# Mutating a minibinder against Csx16

Our target is the CRISPR-associated protein Csx16 from Gammaproteobacteria.

Target sequence: MSKTLFVSRHPATIEWAKMKGLAIDAWVEHLDESVLLNHGDHIIGTLPINIVEALNSKGVMYSHFSLDLKKELRGKELTMEELLSCQPRLDGYTVTRMV

Starting minibinder: SEVIPEIPVDPDEEEDELEELEKNGIEYEIDENNNVVIIIDGEEIRVARSIFRSLLRFARKARGYLRVRRSGDYVTIEVIDKNGNPVYRVTVPQ

Every structure we discuss, and every effect of a sequence change, is computed rather than measured.

## p.Pro5Asp

We begin in the binder's first strand, where Pro5 has no lasting contact with the target. The model's output for p.Pro5Asp is improved binding, so this variant becomes the parent, the design we mutate and compare against.

Asp5 does not engage the target either. Elsewhere, binder Leu55 now meets target Ile49, while several contacts disappear, including binder Arg49's salt bridge to target Asp68. The contacts offer no clear explanation.

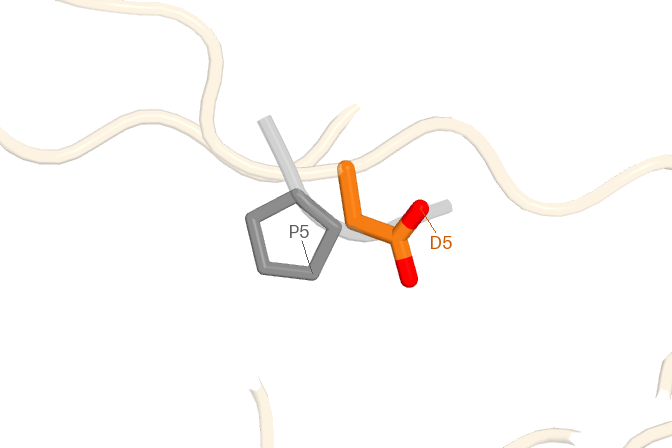
The site of p.Pro5Asp, with no target residue near enough to draw; close-ups show the old side chain in gray, the new in orange and target residues in blue. In every panel, a dashed line is a polar contact in that particular model; the text counts only contacts that most of the models share.

## p.Ser54Ala

Ser54, in the binder's second helix, hydrogen-bonds to the backbone of target Ile49. With p.Ser54Ala, the binder is predicted to hold the target less firmly, and we keep the parent.

Alanine only grazes Ile49 and has no hydroxyl to offer. That missing bond probably matters, and new salt bridges to target Lys71 and Arg74 do not make up the loss.

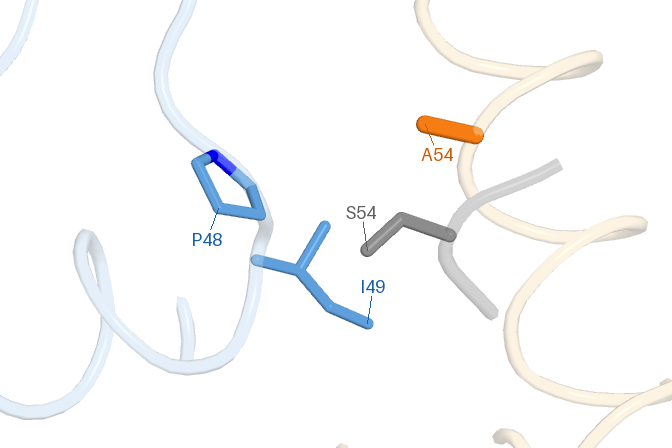
The mutation p.Ser54Ala beside target Pro48 and Ile49.

## p.Asn34Gly

Asn34, in the binder's third strand, rests against target Asp68. One would expect the p.Asn34Gly variant to bind more tightly than the parent, and we carry it forward.

Glycine just brushes target Asp68 and Arg89, and binder Val90 loses touch with target Tyr93. A gain with less contact suggests that glycine's flexibility may ease backbone strain here.

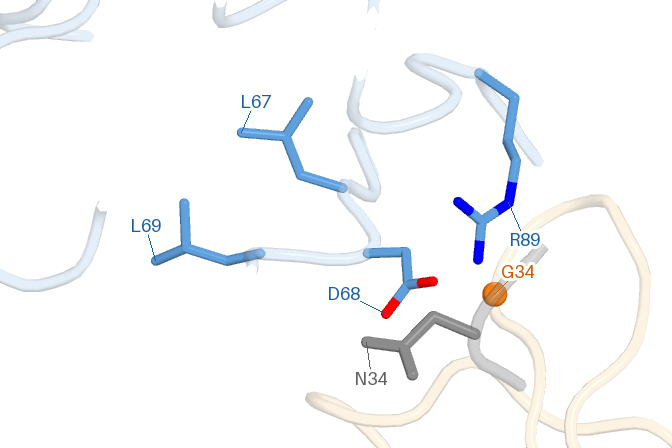
The mutation p.Asn34Gly with target Leu67, Asp68, Leu69 and Arg89.

## p.Ala48Val, p.Val87Leu and p.Tyr88Ala

Binder Ala48, in a loop, lies against target Tyr93 and bonds to it through its backbone. In the binder's seventh strand, Val87 pairs backbones with target Met98, and Tyr88 touches target Ile49, Asn50, Glu53, Val95 and Arg97. The computed verdict on the three mutations together is a large loss, so the parent stays.

The model can no longer place the binder reliably. Removing such a well-connected ring is a plausible cause, but so is crowding at position 48, and this variant cannot separate them.

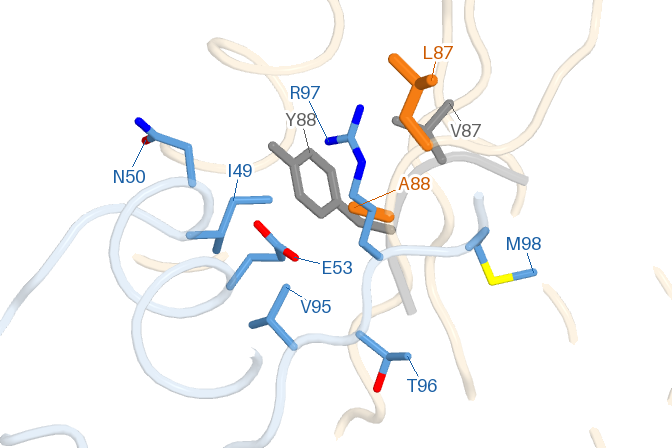
The mutations p.Tyr88Ala and p.Val87Leu with target Ile49, Asn50, Glu53 and Val95 through Met98.

## p.Phe58Ala, p.Val87Lys and p.Pro93Ala

Phe58, in the binder's second helix, leans on target Ile49 and Asn50. Binder Val87 has its backbone bond to target Met98, and binder Pro93, in a loop, touches target Tyr93. Together, these mutations undermine the predicted interaction, and we discard them.

Lys87 keeps the backbone bond, but Ala58 hardly reaches Ile49 and Ala93 lets go of the target. Binder Val90 and Val92 now meet Tyr93. Lost nonpolar surface is the likely cost, though we cannot assign it to one mutation.

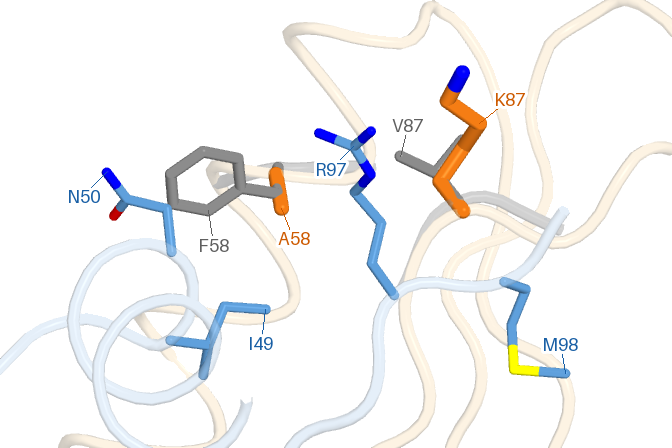
The mutations p.Val87Lys and p.Phe58Ala with target Ile49, Asn50, Arg97 and Met98.

## p.Asp16Glu

Asp16 sits in a binder loop, in marginal contact with target Arg74. The sequence containing p.Asp16Glu is predicted to bind about as tightly as before, so we stay with the parent.

The longer glutamate does form a salt bridge with Arg74. Presumably, competition from water and the cost of ordering flexible side chains cancel the benefit.

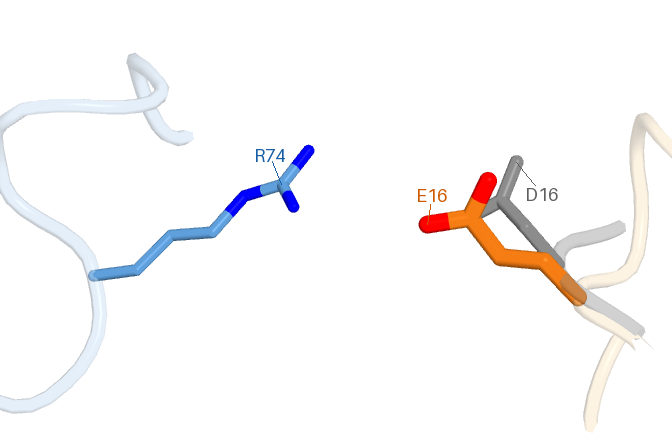
The mutation p.Asp16Glu beside target Arg74.

## p.Arg89Tyr

Back in the seventh strand, binder Arg89 pairs backbones with target Thr96 and lies against target Met98. For p.Arg89Tyr, the model reports impaired binding, and the parent stands.

Tyrosine keeps both interactions and adds packing against Thr96, so the contacts do not explain the loss. Perhaps arginine's charge or flexibility suits this site better than a rigid ring.

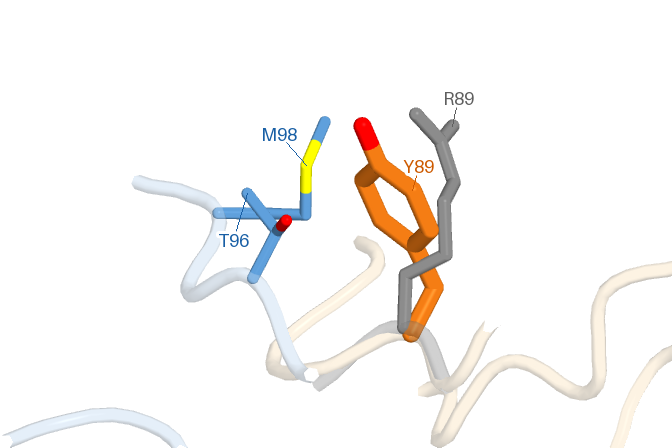
The mutation p.Arg89Tyr with target Thr96 and Met98.

## p.Phe58Leu

Now binder Phe58, which covers target Ile49 and Asn50, changes on its own. With p.Phe58Leu, the modelled grip on the target is less firm, so phenylalanine stays.

Leucine reaches Ile49 but not Asn50. Binder Met-free helix packing also shifts, with Ile51 meeting Ile49, while binder Tyr88 loses that contact. Being hydrophobic seems insufficient here; the breadth of the ring probably counts too.

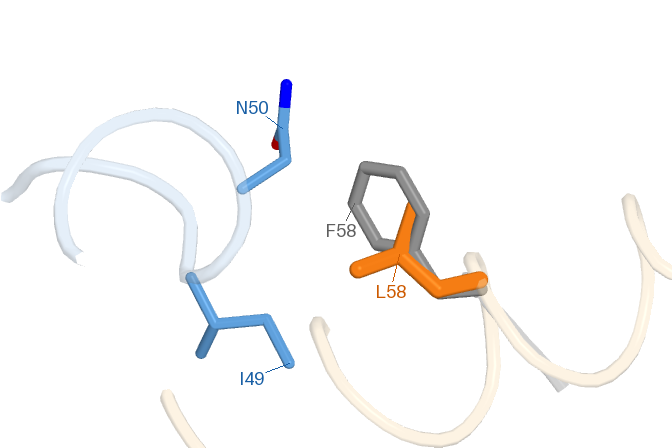
The mutation p.Phe58Leu with target Ile49 and Asn50.

## p.Val47Leu

Val47, in the binder's fourth strand, only skims target Tyr93. We would expect the p.Val47Leu variant to bind more tightly, and it becomes our parent.

Leucine also only skims Tyr93, so no new contact accounts for the gain. The larger side chain may fill out the binder's own packing next to the interface.

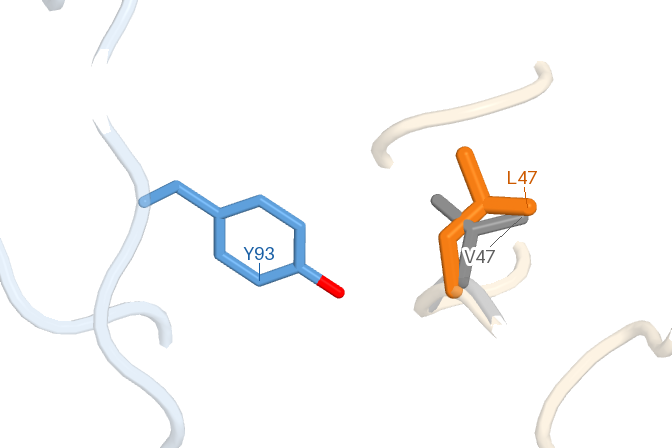
The mutation p.Val47Leu beside target Tyr93.

## p.Val87Leu

Next is binder Val87 alone, with its backbone bond to target Met98. The computed verdict on p.Val87Leu is neutral, and we keep the parent.

The bond survives with leucine, as it did with lysine, which fits a position that works through its backbone. It also suggests that the earlier large loss came from p.Ala48Val, p.Tyr88Ala or both.

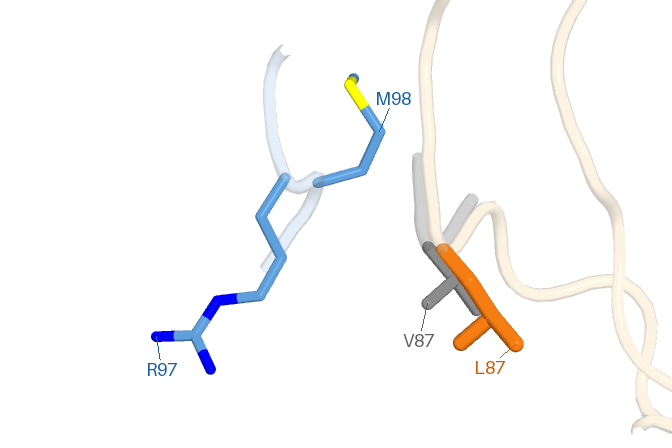
The mutation p.Val87Leu with target Arg97 and Met98.

## p.Pro8Leu

Pro8 lies in a binder loop and makes no persistent contact with the target. Under p.Pro8Leu, the predicted interaction is essentially undisturbed, and the parent is unchanged.

Leucine stays clear of the target too, so it probably has little to influence.

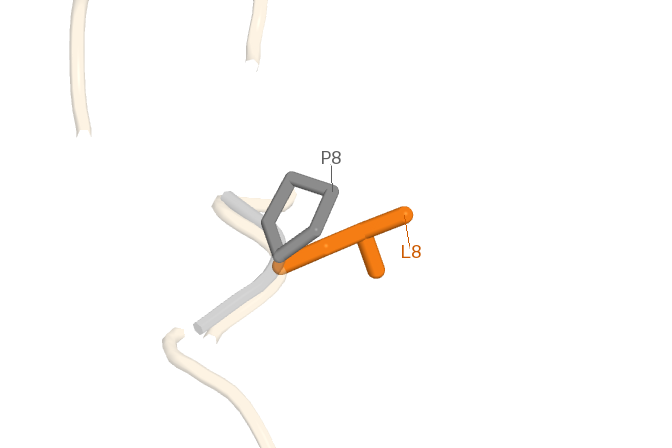
The site of p.Pro8Leu, with no target residue near enough to draw.

## p.Phe58Tyr

Here we add a hydroxyl to binder Phe58, the ring against target Ile49 and Asn50. The sequence containing p.Phe58Tyr binds more loosely in the prediction, and we set it aside.

Tyrosine keeps both contacts and even hydrogen-bonds to Asn50. That bond may not repay the cost of taking the hydroxyl out of water, or of making room for it.

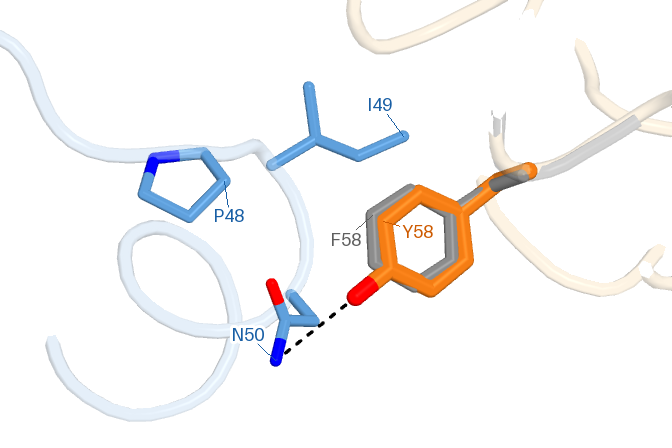
The mutation p.Phe58Tyr with target Pro48, Ile49 and Asn50.

## p.Pro8Leu, p.Ile51Met and p.Leu55Val

Binder Pro8 is away from the target. In the binder's second helix, Ile51 sits against target His64 and Tyr93, and Leu55 against target Ile49. The model returns improved binding for this combination, and all three mutations enter the parent.

Met51 and Val55 keep those partners, and Leu8 still makes no contact. Binder Leu47 now settles against Tyr93, while binder Ala48 loses its packing there. Since p.Pro8Leu alone was neutral, a better fit of the helix is the likelier reason, but we cannot credit either helix mutation individually.

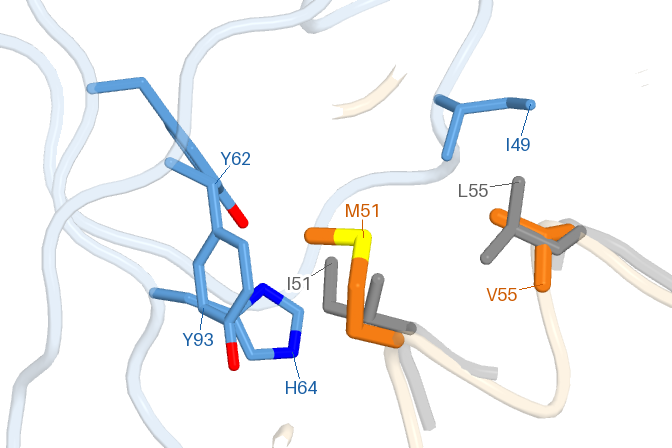
The mutations p.Ile51Met and p.Leu55Val with target Ile49, Tyr62, His64 and Tyr93.

## p.Glu14Asn

Glu14, in a binder loop, has no stable partner on the target. With p.Glu14Asn, the binder is predicted to hold on about as firmly, so we leave the parent alone.

Asparagine finds no partner either, and the charge here appears to matter little.

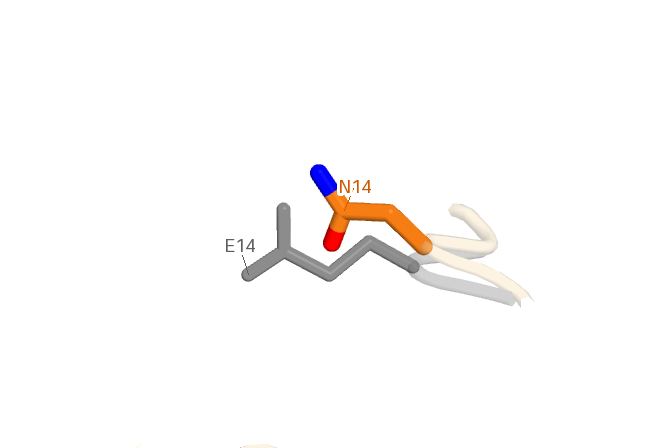
The site of p.Glu14Asn, with no target residue near enough to draw.

## p.Phe58Leu in the current parent

We revisit binder Phe58, still against target Ile49 and Asn50, now that its helix carries Met51 and Val55. One would expect this p.Phe58Leu variant to bind far more weakly, and the parent stays.

Again, leucine retains Ile49 and gives up Asn50. The penalty is larger this time, possibly because the smaller Val55, a helical turn away, leaves the patch more dependent on the ring.

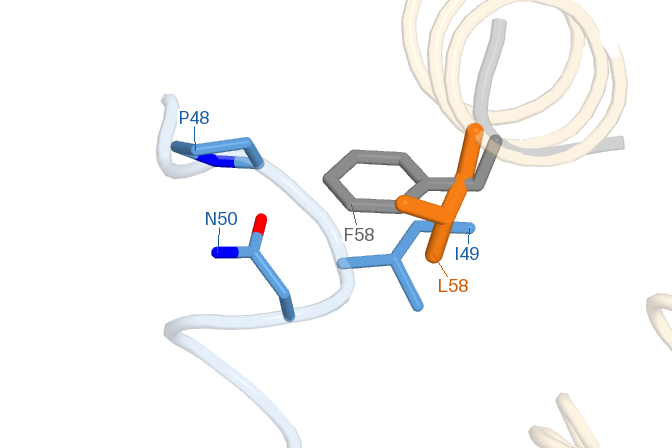
The mutation p.Phe58Leu with target Pro48, Ile49 and Asn50.

## p.Val92Asn

Val92, in the binder's seventh strand, makes no consistent target contact in this parent. The computed verdict on p.Val92Asn is a loss, so we keep valine.

Asparagine hydrogen-bonds to the backbone of target Gly92 and touches target Tyr93, yet the design fares worse. The cost may lie within the binder, since asparagine favors strands less than valine does.

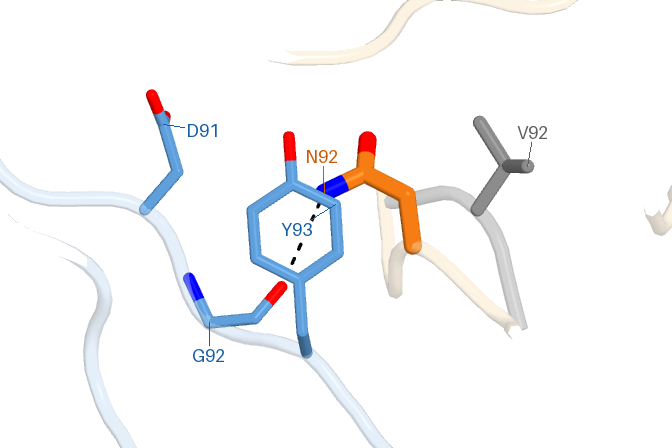
The mutation p.Val92Asn with target Asp91, Gly92 and Tyr93.

## p.Val79Trp

Val79, in the binder's sixth strand, makes only glancing contact with target Ile49. With p.Val79Trp, the predicted interaction is severely undermined, and we retain the parent.

Tryptophan has no lasting hold on the target, while binder Phe58 picks up a contact with target Pro48. The bulky ring may disturb the packing that positions the binder's helix and strands.

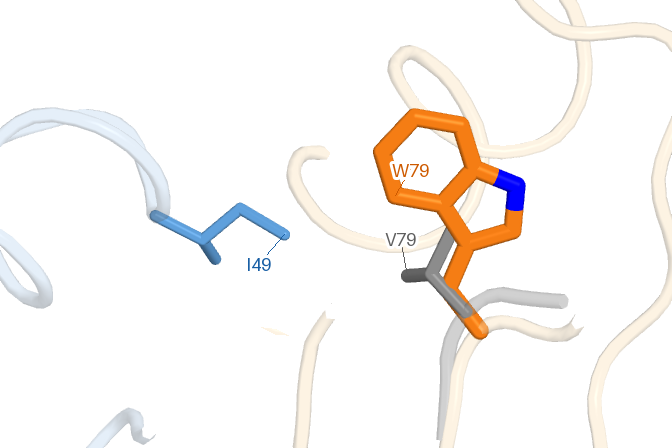
The mutation p.Val79Trp beside target Ile49.

## The resulting design and what Csx16 asks of a binder

Our best design carries p.Pro5Asp, p.Pro8Leu, p.Asn34Gly, p.Val47Leu, p.Ile51Met and p.Leu55Val. Its predicted binding is far better than the starting design's, and the model is confident in the interface.

Final sequence: SEVIDEILVDPDEEEDELEELEKNGIEYEIDENGNVVIIIDGEEIRLARSMFRSVLRFARKARGYLRVRRSGDYVTIEVIDKNGNPVYRVTVPQ

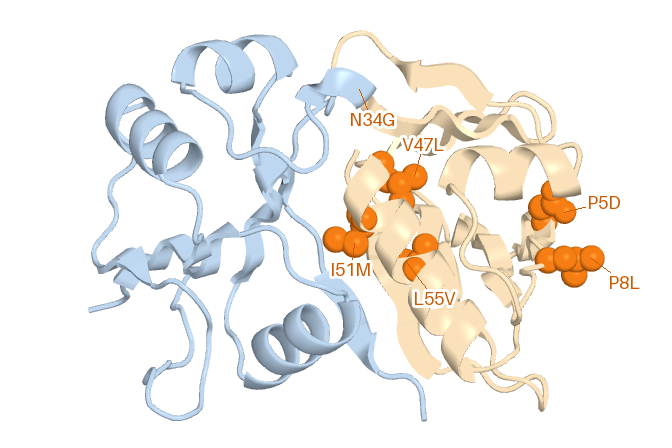
The whole final complex, with the target in pale blue, the binder in pale orange and side chains that differ from the start as orange spheres.

The predictions favor a binder that pairs a strand with the target, here through the backbones of binder Val87, Arg89 and Thr91 against target Met98, Thr96 and Thr94. Position 87 accepts leucine, while 89 prefers arginine to tyrosine and 92 prefers valine to asparagine. Binder Tyr88 spreads its ring between the target's helix and strand, and looks worth keeping, although it was never changed alone.

Around target Ile49 and Asn50, the predictions favor phenylalanine at binder position 58, a serine hydroxyl at 54, and modest nonpolar side chains at 55 and 79. Around target His64 and Tyr93, the best design places nonpolar Leu47, Met51 and Pro93, with Ser50 hydrogen-bonding to the histidine. Glycine is preferred to asparagine at binder position 34.

They disfavor shrinking Phe58 or giving it a hydroxyl, removing the hydroxyl of Ser54, and putting tryptophan at 79. Nor do they reward contacts for their own sake: the added salt bridge at binder position 16 brings no predicted gain, and the new hydrogen bonds at 58 and 92 come with weaker predicted binding.